The target is a CHRD domain-containing protein from Nocardioidaceae.

Target sequence: MDKRSTVLAATALTAVAGAGIIATSLPGAAAPGSAGTGPVHLGAVLVGGNEVTAGDTDGYGLADVHVARREICWKITVSGVDTIAAAHIHAGPSKVSGPVVVPLVPVDKGCTEVPRRTARFIADHPSQWYVNVHNAEFPAGALRGQLRK

Starting binder sequence: SSSSSSSSSSSSEAEELEEILELLEELEEKKEEGNEEIFEKIVEILEEKGEDLGYSEAIKLVKAIKKKGLSDKAKAIRILKIFISNLKDEIEKI

Here is the predicted structure of the unmutated complex.
Amino acid sequence: MDKRSTVLAATALTAVAGAGIIATSLPGAAAPGSAGTGPVHLGAVLVGGNEVTAGDTDGYGLADVHVARREICWKITVSGVDTIAAAHIHAGPSKVSGPVVVPLVPVDKGCTEVPRRTARFIADHPSQWYVNVHNAEFPAGALRGQLRK
Amino acid sequence: SSSSSSSSSSSSEAEELEEILELLEELEEKKEEGNEEIFEKIVEILEEKGEDLGYSEAIKLVKAIKKKGLSDKAKAIRILKIFISNLKDEIEKI
């Protein structure tokens, strides 16, 4: 049994994508001239050497993060690591371990609501924030990367 | 004025990133022979722009992939293509 949601999503997306995503109530579409540039795209290269206490030096990955006014969406792809149990955006500059600020659930991709000020701070100062992933072997962090434009 | 951007270094950077994408296509087609040579060429292009943070992060990614090896070649190439395409798109947003 593959991921049940994956199978359902593929089927539903095929049937619904054309109709259900027509933006009938997209609040952002009606805001011309407000900071009007749309979501900010950020990326992070995830490697074990970026963890403060050293992570999985045999693994690597990539995080794509889109930051809207009150929403963060992500997609995380990893290789060379055991099953990822958790992923987060943390506050902290390079070489510093900081607090979790945005849990990324599910790990591989998703969207979550965040306060406007959180989204703004991440979009304005991406290098002060990082993405990491954890697994059983590396509970403090397996792979990490600072956000950047 | 065509101030044709003497800082067209961003246009030149986009061309270099496209060259890397082409090397990744070539890597995808090769069996085992020539893989190391292509990786070295990719790193060489990236190191030429050593001040760029995006290029520095790309080098970290390439080195991690080389260290792990290409046990999942398709995933490794996909990850690199995504990152390099994102860099190229960002440069071209002017």
């Amino acid at each position: 049994m593959d991921k049940r949601s994956t199978v359902l999503a593929a089927t539903a997306l095929t049937a619904v994508a054309g109709a259900g995503i027509i933006a009938t109530s997209l609040p952002g579409a009606a805001a011309p001239g407000s900071a009007g540039t749309g979501p900010v795209h950020l990326g992070a290269v995830l490697v074990g050497g970026n963890e403060v206490t050293a992570g999985d030096t045999d693994g690597y990955g990539l995080a794509d993060v889109h930051v809207a006014r009150r929403e963060i969406c992500w997609k995380i792809t990893v290789s060379g690591v055991d099953t990822i149990a958790a992923a987060h955006i943390h506050a902290g500059p390079s070489k510093v371990s900081g607090p979790v600020v945005v849990p990324l659930v599910p790990v591989d991709k998703g969207c979550t609501e965040v306060p406007r000020r959180t989204a703004r701070f991440i979009a304005d100062h991406p290098s002060q924030w990082y993405v990491n992933v954890h697994n059983a072997e590396f509970p403090a962090g397996a792979l990490r990367g600072q956000l950047r434009k | 004025s065509s101030s044709s951007s003497s800082s067209s270094s961003s246009s030149s950077e986009a061309e270099e990133l496209e060259e890397i994408l082409e090397l990744l296509e070539e890597l995808e087609e090769k069996k085992e022979e020539g893989n190391e040579e292509i990786f070295e060429k990719i790193v060489e292009i990236l190191e030429e722009k050593g001040e760029d943070l995006g290029y520095s992060e790309a080098i970290k990614l390439v080195k991690a992939i080389k260290k792990k090896g290409l046990s999942d070649k398709a995933k490794a190439i996909r990850i690199l293509k995504i990152f390099i395409s994102n860099l190229k798109d960002e440069i071209e947003k002017i």

All structures and changes in binding described here are computational predictions, and none has been measured.

The K75L/F83L mutant is predicted to bind worse than the starting design. Binder K75, in helix 4, lies against target T77 and S79 and hydrogen bonds to the backbone of target V78. Leucine touches target Y60, T77 and V78 but cannot make that bond. On the same helix, L83 keeps the phenylalanine's contact with target V45 and loses target L62. The binder shifts, gaining a salt bridge from its R78 to target D64 while helix 3 loses contacts with target V45 and Y60. The starting design remains the working design.

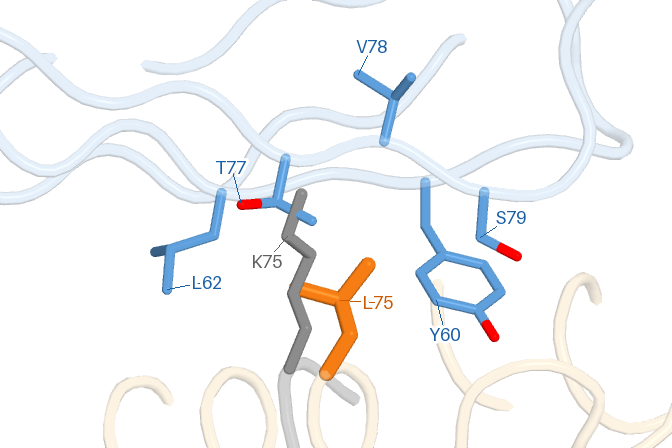
K75L near target Y60, T77, V78 and S79, with the old binder laid onto the new pose, the old side chain gray, the new one orange and target residues blue. In every panel, a dashed line is a polar contact in that particular model; the text follows the consensus of the predictions, so the two can differ.

The D52E/K60S/A64V mutant is expected to associate with the target far less readily than the working design. In helix 3, binder K60 hydrogen bonds to target N50 and binder A64 rests on target Y60, while binder D52, in helix 2, has no lasting contact. Serine is probably too short to reach N50, but the mutant cannot be placed reliably and the mutations cannot be separated.

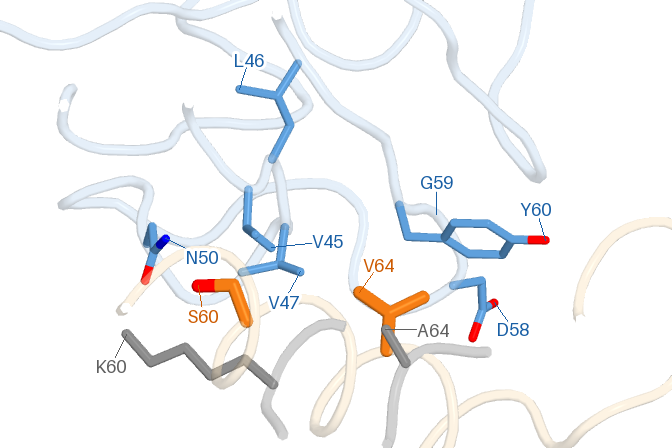
A64V and K60S overlaid on the earlier pose, near target V47, N50, D58 and Y60.

For A64V/K75L/N86L, modelled binding is much weaker than that of the working design, and the binding mode is uncertain. Besides enlarging the residue beside target Y60, this mutant removes the hydrogen bonds from binder K75 to target V78 and from binder N86 to target D64. Leucine can replace neither, which may leave helix 4 poorly anchored.

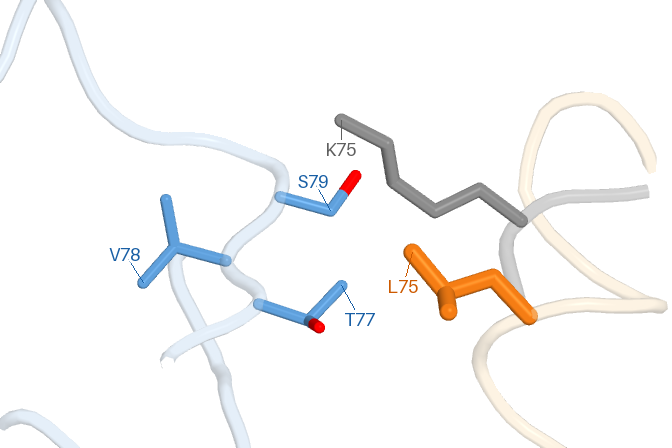
K75L beside target T77, V78 and S79.

With F83L and N86L in place, the binder is predicted to bind far worse, with no dependable pose. Binder F83 covers target V45 and L62, and binder N86 touches target H41 while bonding to target D64. Replacing the amide with leucine could leave that carboxylate next to a nonpolar group, although the smaller residue at 83 may also contribute.

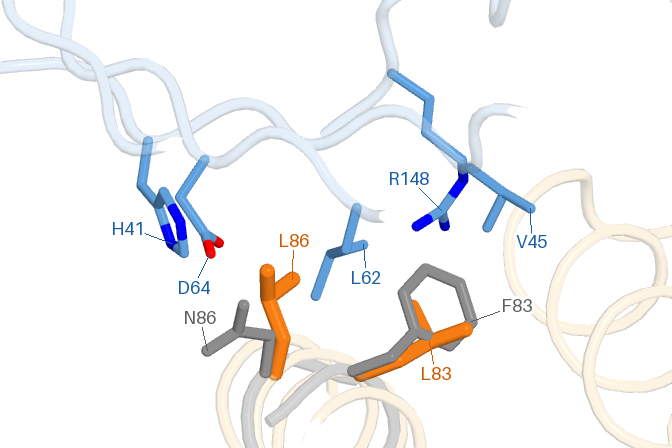
F83L and N86L overlaid on the earlier pose, near target H41, V45, L62 and D64.

The A64Q/I65N mutant has a far poorer predicted interface, and its placement is unresolved. Both original helix 3 residues lie against the ring of target Y60. Polar amides are costly to shield from water, so they probably make worse partners for that ring than the hydrocarbon side chains they replace.

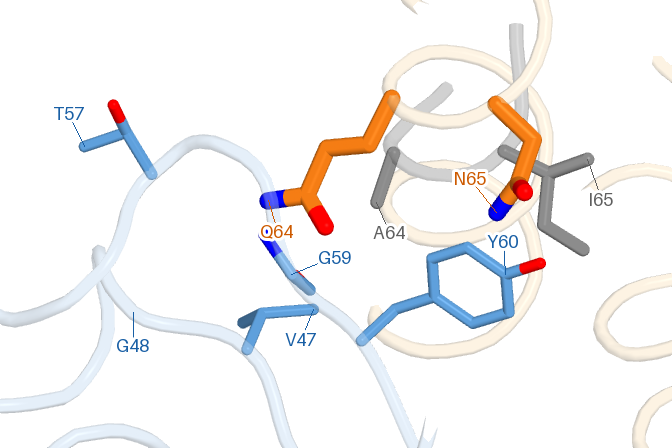
A64Q and I65N overlaid on the earlier pose, near target V47, G59 and Y60.

The F39T/K75Q/A76P mutant is computed to associate much less readily and finds no clear pose. Binder F39, in helix 2, makes no regular target contact, and binder A76 only grazes target Y60. Glutamine may not reproduce the bond from K75 to the target backbone, while proline could distort helix 4 and loss of the phenylalanine could loosen the fold.

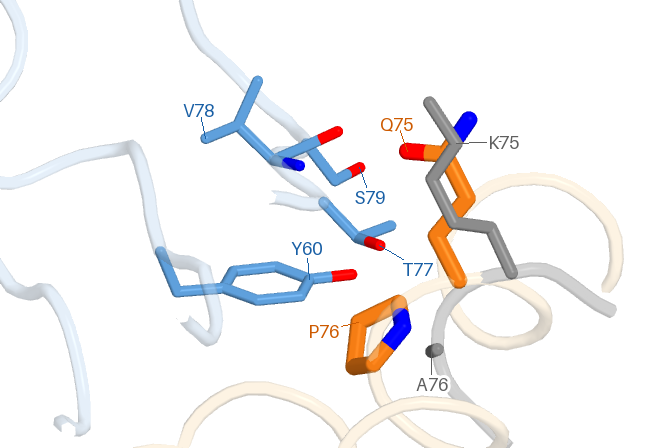
K75Q and A76P overlaid on the earlier pose, near target Y60, T77, V78 and S79.

For L61I/I65Q/A76M, predicted binding falls far below that of the working design, and no reliable complex emerges. Binder L61 spans target V45 and Y60, and binder I65 and A76 also border Y60. Altered branching, a polar group and extra bulk thus arrive together around the same ring, and any of them might spoil the fit.

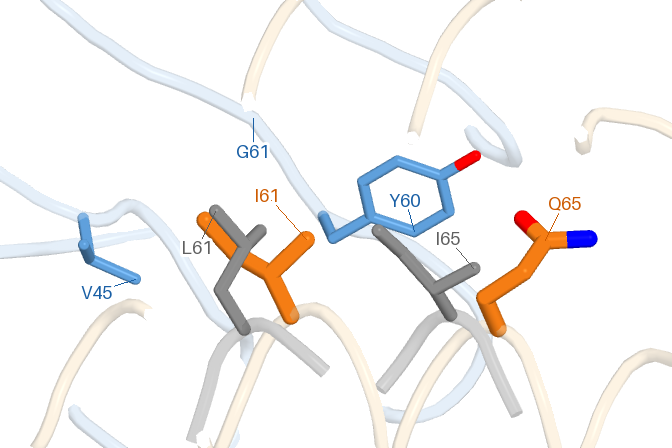
L61I and I65Q overlaid on the earlier pose, near target V45, Y60 and G61.

With A64V and E92K in place, the binder is expected to bind better. Binder V64 keeps the contact with target Y60 and offers it more nonpolar surface. Position 92, in helix 4, stays clear of the target with either charge. Binder K68 trades target G80 for D58, and binder K67 loses its hydrogen bond to target T57. Neither mutation is isolated, but the result suggests that the earlier A64V mutants suffered from their accompanying changes. This mutant becomes the working design.

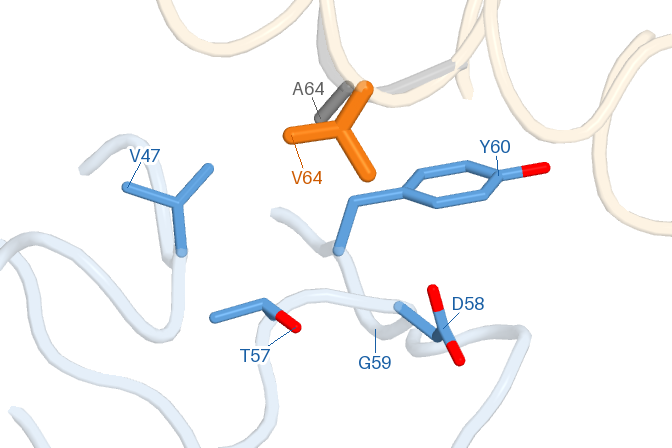
A64V beside target V47, T57, D58, G59 and Y60.

The S56D/K60S mutant is predicted to bind far worse than this new working design. Binder K60 lies along target V47 and hydrogen bonds to target N50, and serine keeps neither interaction. Position 56, also in helix 3, has no persistent contact as serine or aspartate. Losing the lysine's reach is the likelier cause, though the added negative charge could matter.

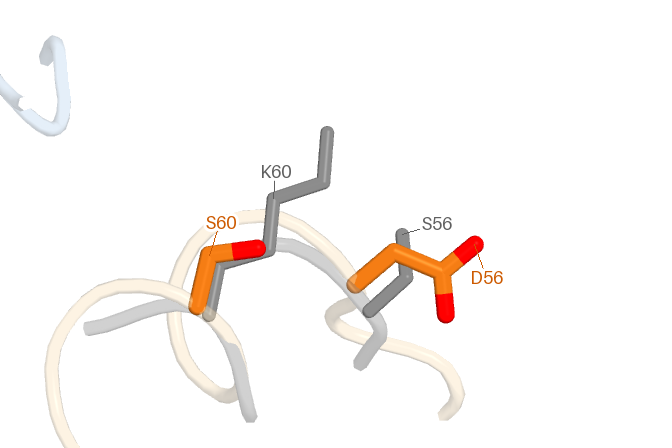
K60S and S56D, with the old binder laid onto the new pose and no target residue close enough to draw.

The K75L/I77V/F83L mutant is modelled as associating less readily. Binder L75 again exchanges the bond to the target V78 backbone for nonpolar contacts, L83 touches target V45 where F83 touched L62, and binder position 77 stays out of the interface. The binder moves, and its E57 gains a salt bridge to target R148. However, its E57 and L61 leave target V45, and its I79 leaves target T77.

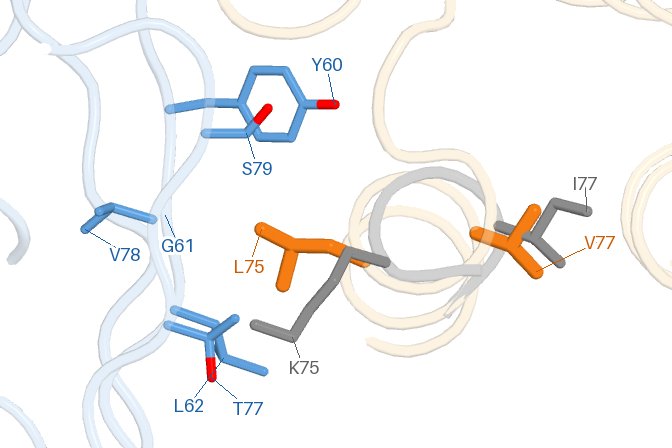
K75L and I77V near target Y60, T77, V78 and S79, with the old binder laid onto the new pose.

For S10P/I77V/F83L, computed binding is stronger than that of the working design. Binder L83 now reaches both target V45 and L62, whereas F83 touched only L62. Binder positions 10, in helix 1, and 77 make no sustained target contact. Binder L53 picks up target R148, and binder K67 loses a salt bridge to target D58. Comparison with the previous mutant points to K75L as the liability there, although S10P also differs. All three mutations are carried forward.

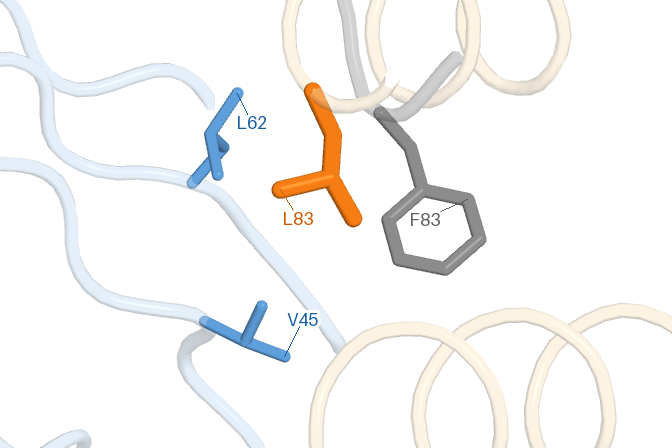
F83L beside target V45 and L62.

With L61E, I79L and I82T in place, predicted binding is much worse and the pose is undetermined. Binder L61 contacts target V45 and Y60, I79 contacts target Y60 and T77, and I82 contacts target L62. Glutamate would bury a charge on this largely nonpolar surface, a plausible penalty on top of reshaping position 79 and shortening position 82.

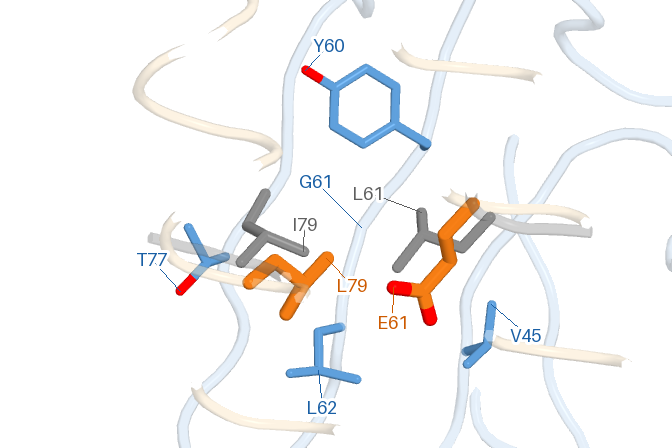
I79L and L61E overlaid on the earlier pose, near target V45, Y60, L62 and T77.

The K75S/A76P/N86Q mutant is expected to bind far worse and has no trustworthy placement. Serine probably cannot span the distance from binder position 75 to the target V78 backbone, and proline again threatens helix 4. Glutamine keeps the amide of binder N86, but its extra length may misalign it with target D64.

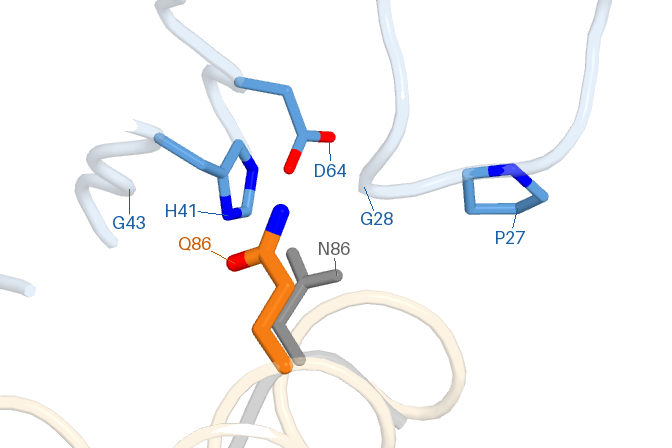
N86Q overlaid on the earlier pose, near target H41, G43 and D64.

The L53E/G54F/D72G mutant is predicted to associate far less readily, with no settled binding mode. Binder L53, at the end of helix 2, leans on target R148, which the loop residue G54 just brushes. Binder D72, in another loop, lightly touches target Y60 and S79. These slender contacts hardly explain so large a loss, and altered loop geometry from moving glycines may be involved.

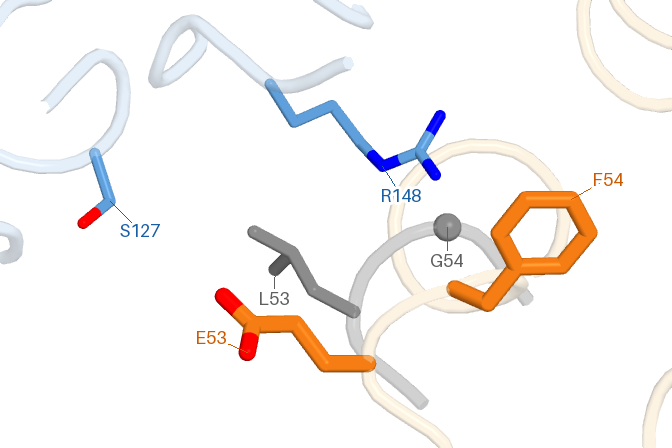
L53E and G54F overlaid on the earlier pose, near target S127 and R148.

For A58T/L61V/A76R, modelled binding is far weaker, and the complex is poorly defined. Valine may be too short to bridge target V45 and Y60 as binder L61 does. Binder A58 and A76 sit at the fringes of V45 and Y60 respectively, where larger, polar side chains could crowd the interface.

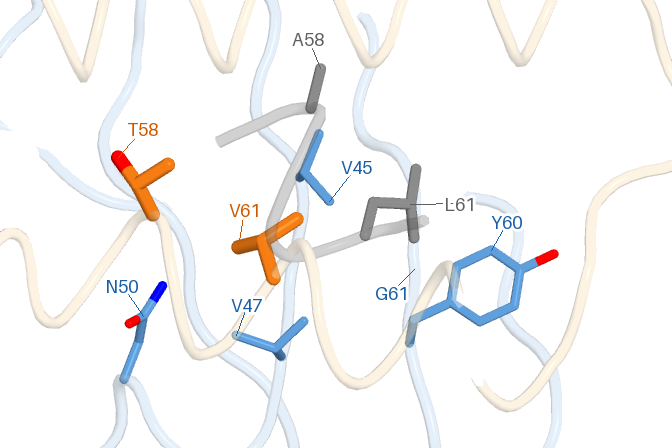
L61V and A58T near target V45, V47, N50 and Y60.

With L46I, I65M and I82K in place, the binder is predicted to bind better. Binder M65 retains the contact with target Y60. Binder K82 keeps target L62 and extends to target D64, which plausibly suits a hydrocarbon stem ending in a positive charge. Binder position 46, in helix 2, stays off the target. The backbone of binder G54 gains a hydrogen bond to target R148 as L53 lets go of it, and binder K60 and V64 gain contacts with target V47 and D58 respectively. The credit cannot be divided, and the three mutations enter the working design together.

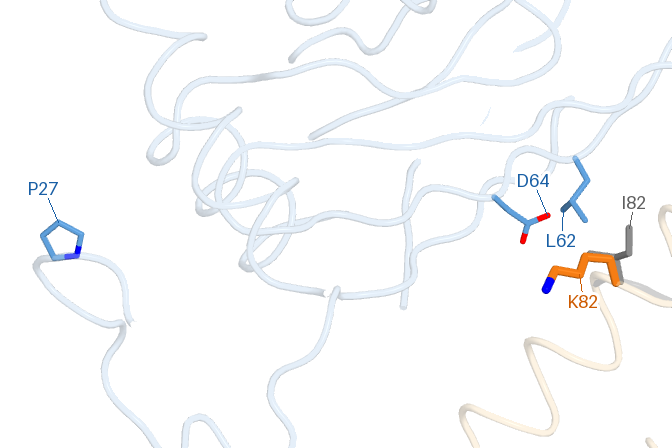
I82K beside target P27, L62 and D64.

The V64I/N86Q/E90L mutant has a much poorer computed interface and cannot be positioned with confidence. Binder V64 fits against target D58 and Y60, where isoleucine may be too bulky. N86Q again lengthens the partner of target D64, and E90L removes an acidic group beside target K149. Any of these could contribute.

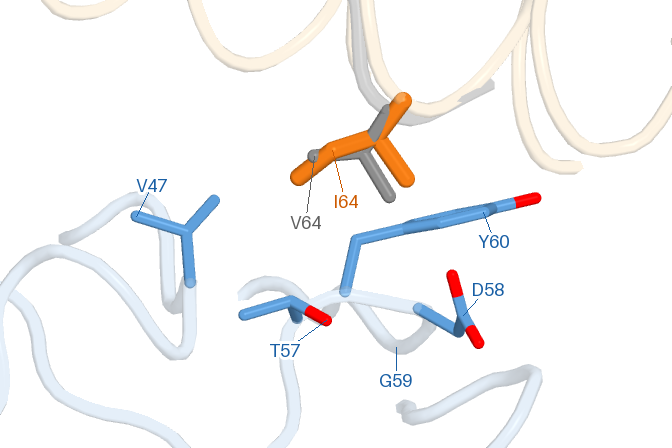
V64I beside target V47, T57, D58, G59 and Y60.

The L61I/K75M mutant is expected to associate far less readily than the working design. Binder I61 keeps target Y60 but swaps target V45 for V47. Binder M75 touches target Y60, G61, T77 and V78, yet lacks the lysine's bond to the V78 backbone. Binder K68 gains a hydrogen bond to target S79, while binder G54 loses its bond to target R148 and binder M65 leaves Y60. The new contacts apparently do not compensate for the lost ones.

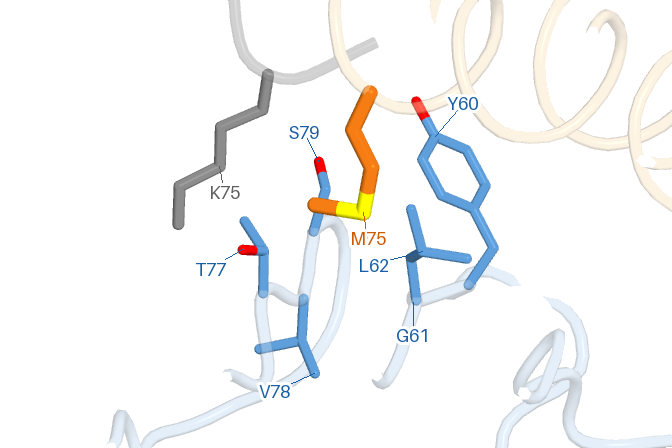
K75M beside target Y60, G61, T77, V78 and S79.

The best design overall carries S10P, L46I, A64V, I65M, I77V, I82K, F83L and E92K. It is predicted to bind far better than the starting design, and its interface is modelled with confidence.

Final binder sequence: SSSSSSSSSPSSEAEELEEILELLEELEEKKEEGNEEIFEKIVEIIEEKGEDLGYSEAIKLVKVMKKKGLSDKAKAVRILKKLISNLKDEIKKI

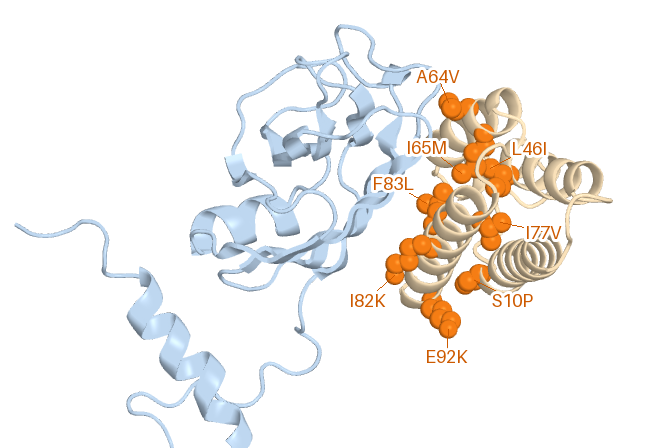
The final complex, with the target pale blue, the binder pale orange and side chains that differ from the start as orange spheres.

The predictions favor a binder whose helices 3 and 4 cover target V45, Y60 and L62 with nonpolar side chains. In the best design these are leucine at 61, valine at 64, methionine at 65, isoleucine at 79 and leucine at 83. Shape appears to matter as well as hydrophobicity, since mutants with isoleucine or valine at 61 fare poorly.

Around this patch, the predictions favor polar groups with the reach to meet their partners. Binder K75 bonds to the target V78 backbone, K60 to target N50 and N86 to target D64, and every mutant that replaces one of them is predicted to bind worse. Binder K82 lies across target L62 and D64. At the rim, binder K67 pairs with target D58, D72 bonds to target S79, the G54 backbone bonds to target R148, and E90 sits beside target K149.

The changes to avoid, on these predictions, are trading those hydrogen bonds for nonpolar contact, putting polar or charged residues at binder positions 61, 64 and 65, and placing proline or a bulky side chain at 76. Every mutation was tested in combination, so these preferences for individual positions remain inferences.